# A helical minibinder on the loops of a MOSC domain

The binder covered a surface made mostly of loops, bordered by a strand and short stretches of helix, on a MOSC domain-containing protein from Chloroflexota. Prolines and leucines lay there among polar and charged side chains. The binder was a 71-residue chain with three helices. All structures and outcomes described here came from computational prediction, and none was measured.

Target sequence: MNDQVAEVCGIFISKQRNTPMIPLAETEIVADWGLRDDRKARAGSQRQVLLLDESTLQFVALQPGELQENITVRGLDVNALAAGQRVRVGAALLEVTGPCTVCGELETVRPGLREELRDRRGVLTRVLQTGLARLGDPVTVE

Starting binder: SERERLLKAARETVDVQVEKMRKAGYSEAELRVYREYSMAQREAAVDSGYWPGGEGALELHRAIEEARAAQ

The predicted pose of the binder on its target:
């Protein structure tokens, strides 16, 4: 049981490969798509929204957005979520599809990061219901 | 120390990111803003224990946009 309220503490989209993620104060998360304007959003994908917890970022001394996550979550260990679990992010409803796997691309963030993030790289989701998400909005496992 | 560990990791990350941004065509003015602002945010967070989250990212993004517009 989490003893604090889980909330959105970062919102990010990708606009160009190999550039910093673009931070947003709010966004529409679109059913069977992902975040509006995200370069990686795609209908039918099992990887529409990447969730990552803030504590993982702090553990490896990174800032929100630096692991290319779309939604940074405070107060919930997203790595503990299993495929099929539903997560409400603001007004949007997501379903976990599985863990995000570590790969060699993590070394382009910082040497050694791939090993540090084994089994804690965040989770991928697909969007079941469109809704608006803002910094500070609740994140609830349903 | 934990402070030394966190700041060492921060410098490594920022160095790598600056080089990626340079290759993507960011100007030296933009890179200077990114490096200085990002390191200042990380140092303040380590010293205070407070990590500002997405609000800090928004501020850095605006600072870089300002540097770009001034060129």
């Amino acid at each position: 049981m989490n003893d604090q309220v889980a909330e959105v503490c970062g919102i990010f989209i990708s606009k160009q490969r190999n550039t910093p993620m673009i931070p947003l104060a709010e966004t529409e998360i679109v059913a069977d798509w992902g975040l509006r304007d995200d370069r990686k959003a795609r209908a039918g994908s099992q990887r529409q929204v990447l969730l990552l917890d803030e504590s993982t970022l702090q553990f490896v001394a990174l800032q929100p957005g630096e692991l290319q996550e779309n939604i940074t979550v405070r107060g919930l260990d997203v790595n503990a979520l299993a495929a099929g679990q539903r997560v409400r992010v603001g007004a949007a409803l997501l379903e976990v599809t599985g863990p995000c796997t570590v790969c060699g691309e993590l070394e382009t963030v910082r040497p050694g990061l791939r090993e540090e993030l084994r089994d804690r790289r965040g989770v991928l989701t697909r969007v079941l219901q469109t809704g608006l998400a803002r910094l500070g909005d609740p994140v609830t496992v349903e | 120390s934990e402070r030394e560990r966190l700041l060492k990791a921060a410098r490594e990350t920022v160095d790598v990111q600056v080089e990626k941004m340079r290759k993507a065509g960011y100007s030296e003015a933009e890179l200077r803003v990114y490096r200085e602002y990002s390191m200042a945010q990380r140092e303040a967070a380590v010293d205070s224990g407070y990590w500002p989250g997405g609000e800090g990212a928004l501020e850095l993004h605006r600072a870089i946009e300002e540097a770009r517009a001034a060129q």

Every swap was made in the binder, and each design was compared with the template, meaning the best design up to that point.

## The middle helix and the start of helix 3

Y34R, in helix 2, ranked worse than the starting design. The tyrosine had only grazed target E66, whereas the arginine formed a salt bridge with it, and binder R42 gained a hydrogen bond to the backbone of target A61. Since R42 already paired with E66, another positive charge may have been redundant.

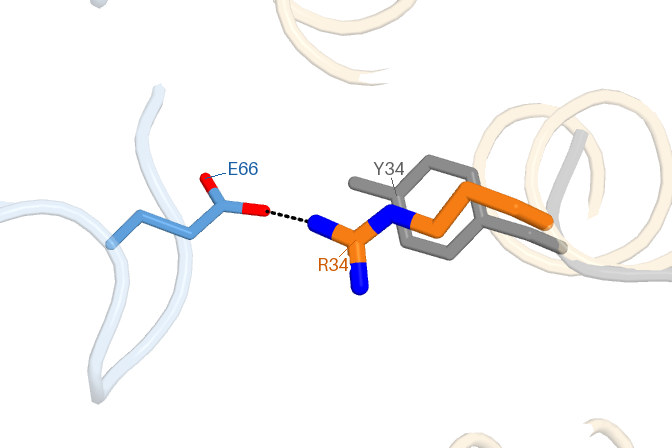
Y34R beside target E66, with the old side chain in gray, the new one in orange and the target in blue. Here and below, any dashes link polar atoms that lie close in one sampled model; the text goes by what most predictions agree on, which may be fewer bonds.

G54Q, in helix 3, was computed to be unfavorable. The glutamine packed against target G10, F12 and L135 and hydrogen-bonded to the backbone of I11 and L24. However, the glycine's backbone hydrogen bond with target C9 disappeared, and binder L58 left target L24 and A25. A side chain here probably kept the helix from lying close.

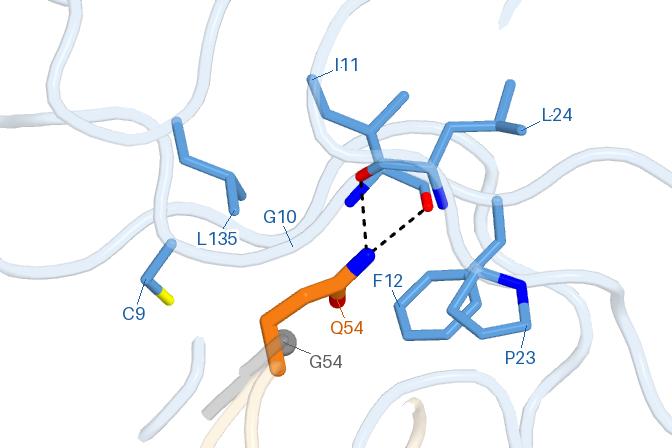
G54Q among target C9, G10, I11, F12, L24 and L135.

A57M, one turn further along, ranked higher and became the template. Alanine had rested on target F12 and P23; methionine kept both and reached Q63 and P64. Binder R42 also gained a hydrogen bond to Q63, although binder Y26 lost target P20. The long, flexible, nonpolar side chain seemed to fill space between target loops.

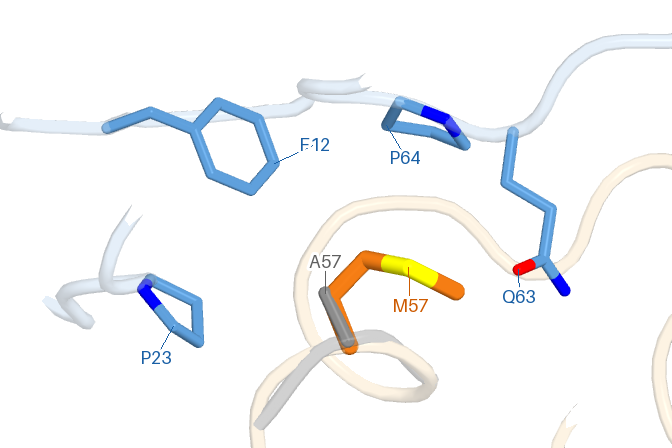
A57M with target F12, P23, Q63 and P64.

## The proline-rich stretch and its surroundings

With A24L, at the end of helix 1, the design ranked lower. Alanine had lightly brushed target Q16, N18 and T19. Leucine packed on T19, but binder Y26 lost its hold on that residue, so the added bulk apparently just displaced an existing contact.

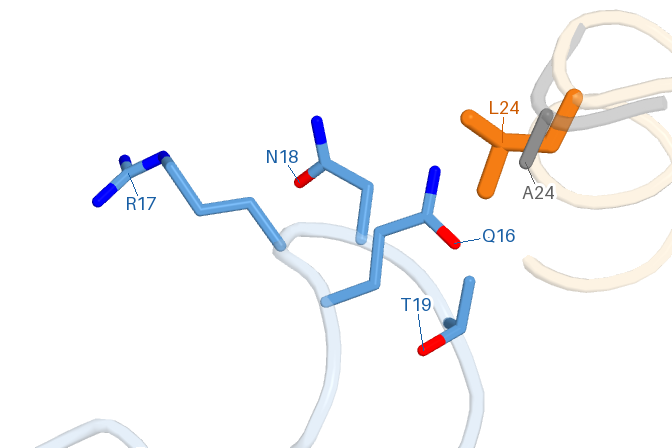
A24L near target Q16, N18 and T19.

L58P ranked far worse. Leucine had lain across target P23, L24 and A25, and with proline the complex could not be modelled with confidence. Proline lacks the amide hydrogen needed for helical hydrogen bonding and probably distorted helix 3.

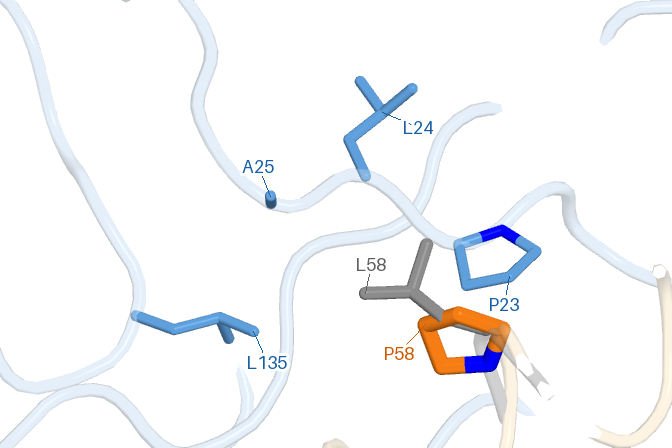
L58P with target P23, L24, A25 and L135.

L58R, at the same position, left the ranking about level. Arginine covered the same target residues as leucine, presumably with the hydrocarbon part of its side chain, and binder Y26 regained target P20. The template kept its leucine.

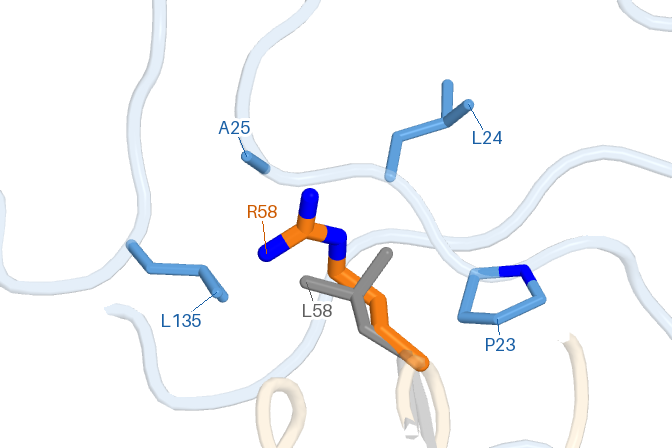
L58R with target P23, L24, A25 and L135.

The helix 1 swap Q17E was computed to be unfavorable. Glutamine had skimmed target N18, T19 and P20, while glutamate skimmed only P20, and binder Y26 again came away from T19. That loss, shared with A24L, may have mattered more than the faint contacts of position 17 itself.

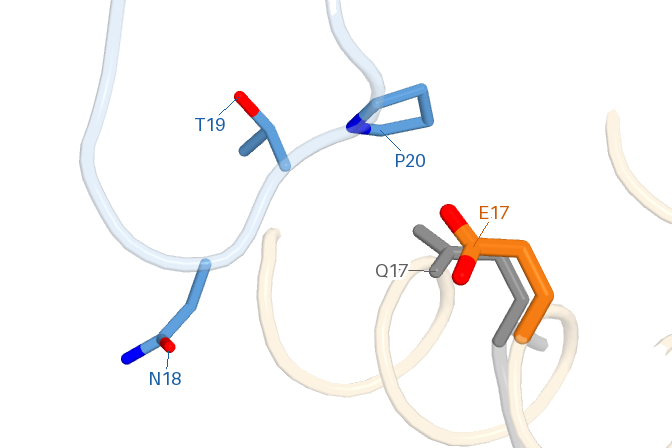
Q17E near target N18, T19 and P20.

W51F, in the loop before helix 3, made no appreciable difference. In the template, tryptophan packed on target Q58 and A61; phenylalanine kept Q58 and traded A61 for E54 and P64. Either aromatic ring appeared adequate.

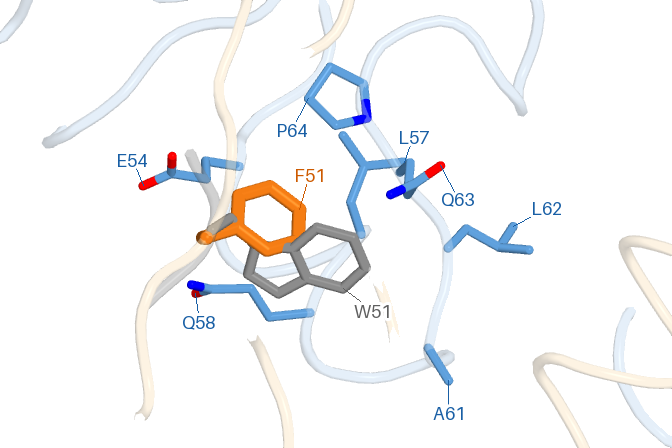
W51F with target E54, Q58, A61 and P64.

E55D also ranked about the same. The shorter acid in helix 3 kept only a marginal contact with target L135, against which glutamate had packed, while binder Y26 picked up target P20. Little seemed to depend on the contact with L135.

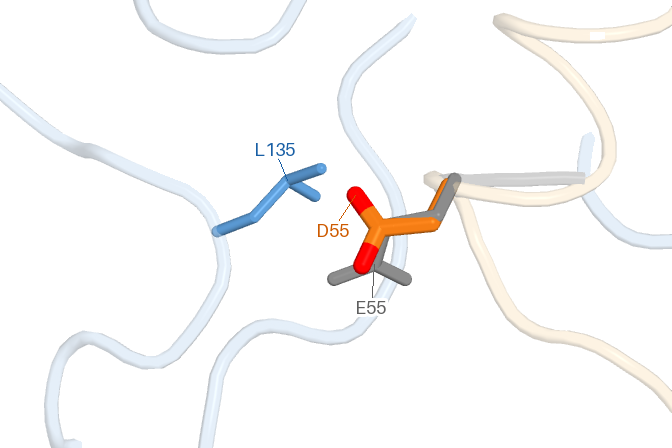
E55D beside target L135.

## Around target A61 and Q63

A10M and K23E, made together in helix 1, ranked better, and both entered the template. Methionine packed on target A61, where alanine had made no lasting contact. Neither lysine nor glutamate at position 23 touched the target consistently. The new nonpolar contact was a plausible cause, but a contribution from the charge reversal could not be excluded.

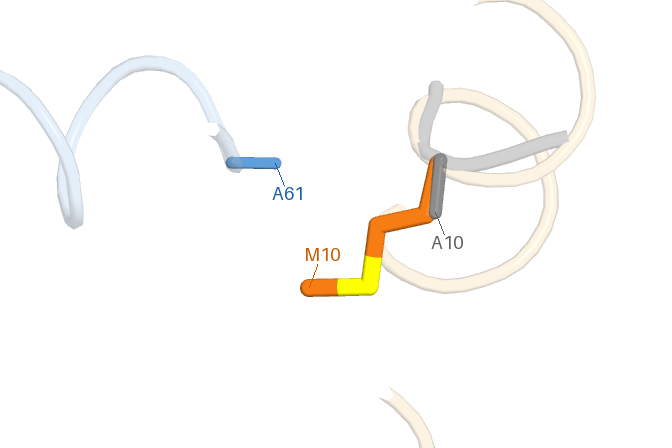
A10M beside target A61.

Q41S, in helix 2, ranked far lower. Glutamine had hydrogen-bonded to target Q63, which serine scarcely reached, and a new hydrogen bond from binder Y34 to target E66 did not compensate. The position evidently needed length as well as polarity.

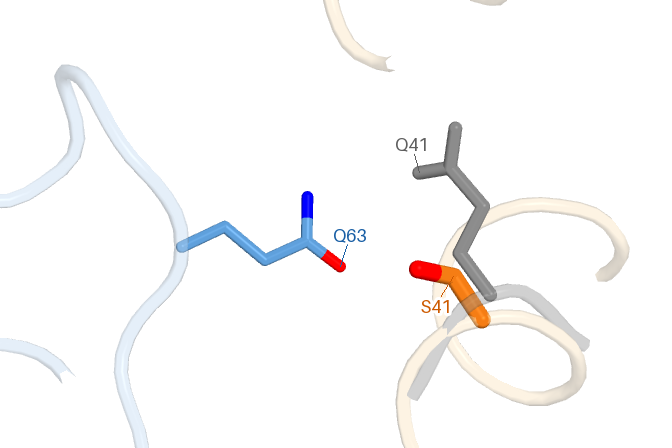
Q41S beside target Q63.

The ranking hardly moved with Y26F, in the loop after helix 1. Both rings packed on target T19, suggesting that the tyrosine hydroxyl was dispensable.

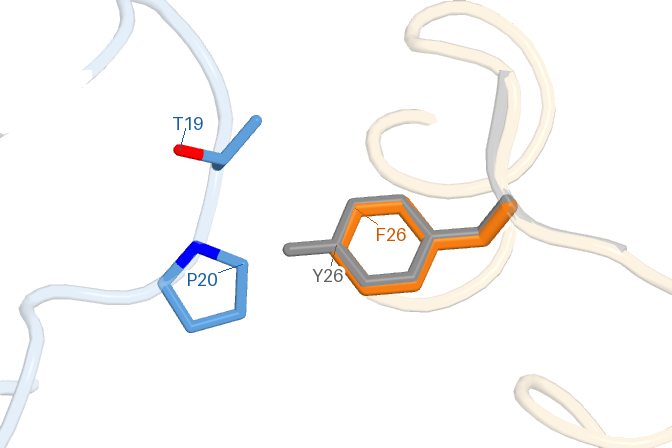
Y26F with target T19 and P20.

R42N, in helix 2, ranked worse. Asparagine preserved the hydrogen bond to target Q63 but lost arginine's packing there and its salt bridge with target E66. Binder S38 and Q41 also lost their hydrogen bonds to Q63, while binder K20 gained packing on target N18. The long, charged arginine probably helped organize the polar network around Q63.

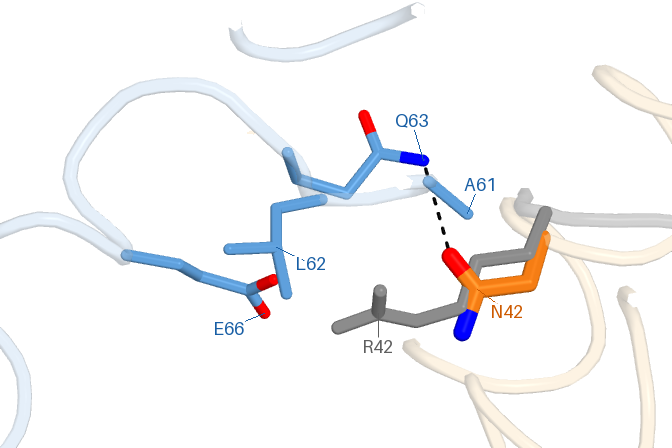
R42N with target A61, L62, Q63 and E66.

## The region of target R110 and the neighboring patches

The paired swaps M10I and E12Q, both in helix 1, were computed to be unfavorable. Isoleucine still packed on target A61, glutamine settled against target R110, which glutamate had only brushed, and binder Y34 gained a hydrogen bond to target E66. These contacts did not explain the decline, and neither swap could be singled out.

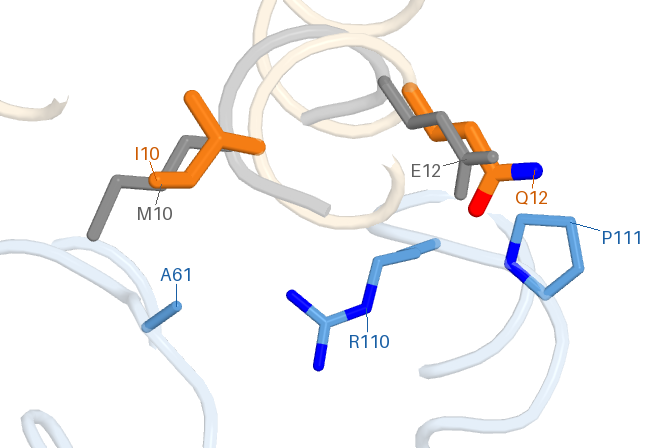
M10I and E12Q with target A61, R110 and P111.

E12D left the ranking essentially unchanged. Aspartate gave up even the light touch of glutamate on target R110, so direct contact from this position appeared to matter little.

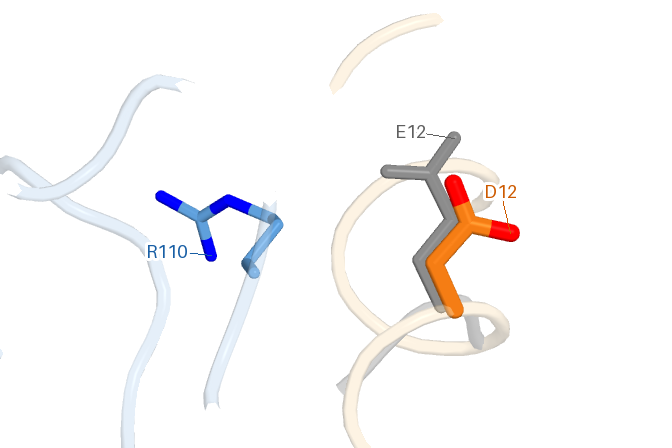
E12D near target R110.

With V16N, in the middle of helix 1, the design ranked higher, and the swap was carried forward. Valine had made only glancing contact with target T108 and V109. Asparagine hydrogen-bonded to the backbone of V109, and binder K20 gained packing on target N18. The short amide probably suited an exposed backbone group that valine could not satisfy.

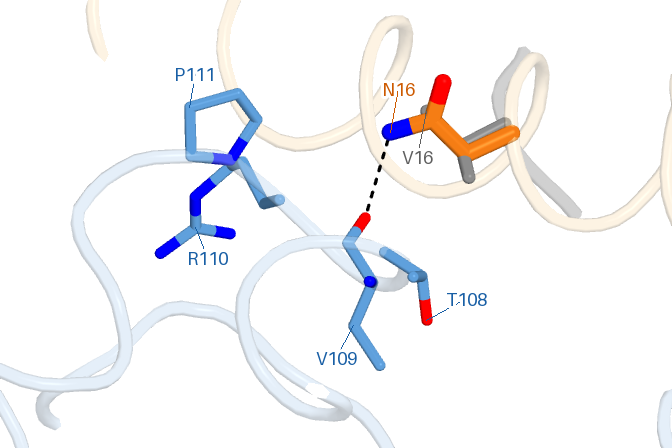
V16N with target T108, V109, R110 and P111.

Back in helix 3, L58M ranked level with the template. Methionine lay on target P23, L24 and A25, as leucine and arginine had, which suggested that this patch accepted various long side chains compatible with a helix.

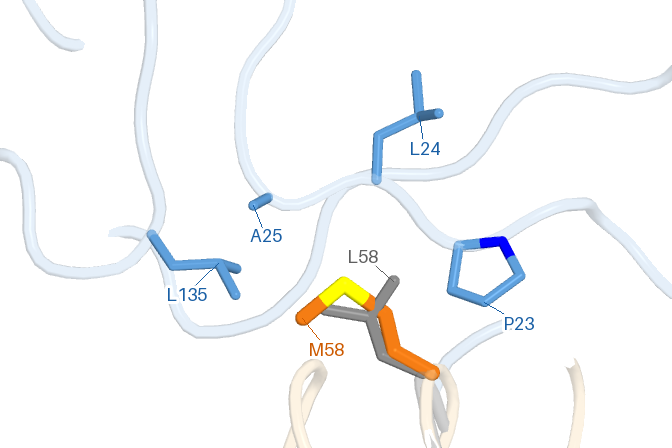
L58M with target P23, L24, A25 and L135.

A9S combined with M10I ranked lower. In helix 1, serine kept alanine's contact with target R110, and isoleucine kept methionine's with target A61, so the contacts gave no explanation. M10I was common to both unfavorable pairs, and its β-branched side chain may have suited the helix less well, but it was never tested alone.

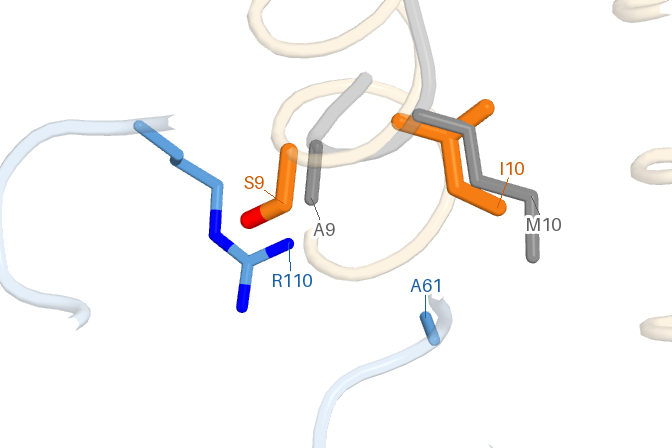
A9S and M10I with target A61 and R110.

## The interface as a whole

The best design carried A10M, V16N, K23E and A57M. It ranked far better than the start, and its interface was predicted with confidence.

Final binder: SERERLLKAMRETVDNQVEKMREAGYSEAELRVYREYSMAQREAAVDSGYWPGGEGMLELHRAIEEARAAQ

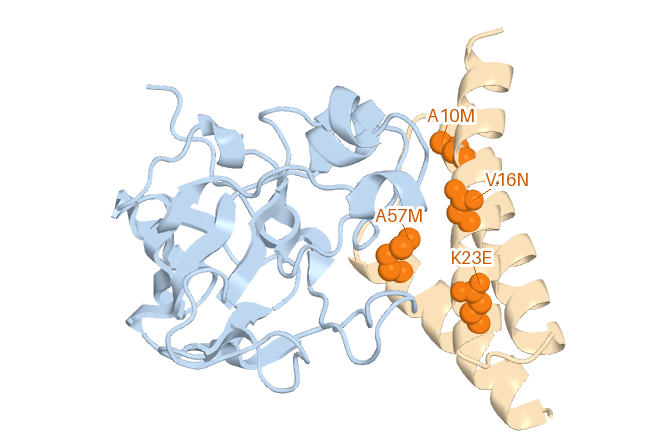
The final complex, with the target in pale blue, the binder in pale orange and the side chains that differ from the start as orange spheres.

The predictions favored a binder that combined nonpolar packing with well-placed polar groups. In helix 3, they favored glycine at 54, close to the backbone of target C9, and methionine at 57, spanning target F12, P23, Q63 and P64. Position 58 accepted leucine, methionine or arginine over target P23, L24 and A25. Helix 2 needed long polar side chains, with Q41 and R42 engaging target Q63 and R42 pairing with target E66. In helix 1, asparagine at 16 was favored against the backbone of target V109, as was methionine at 10 against target A61, though only ever alongside K23E. Binder T13 and K20 supplied hydrogen bonds to target R110 and T108 but were never varied. The aromatic rings at 26 and 51 could be phenylalanine, and the acids at 12 and 55 could be shortened.

The changes to avoid, on these predictions, were proline at 58, shorter side chains at 41 or 42, bulk at 54, arginine at 34, and swaps at 17 or 24 that pulled binder Y26 off target T19. Isoleucine at 10 remained suspect.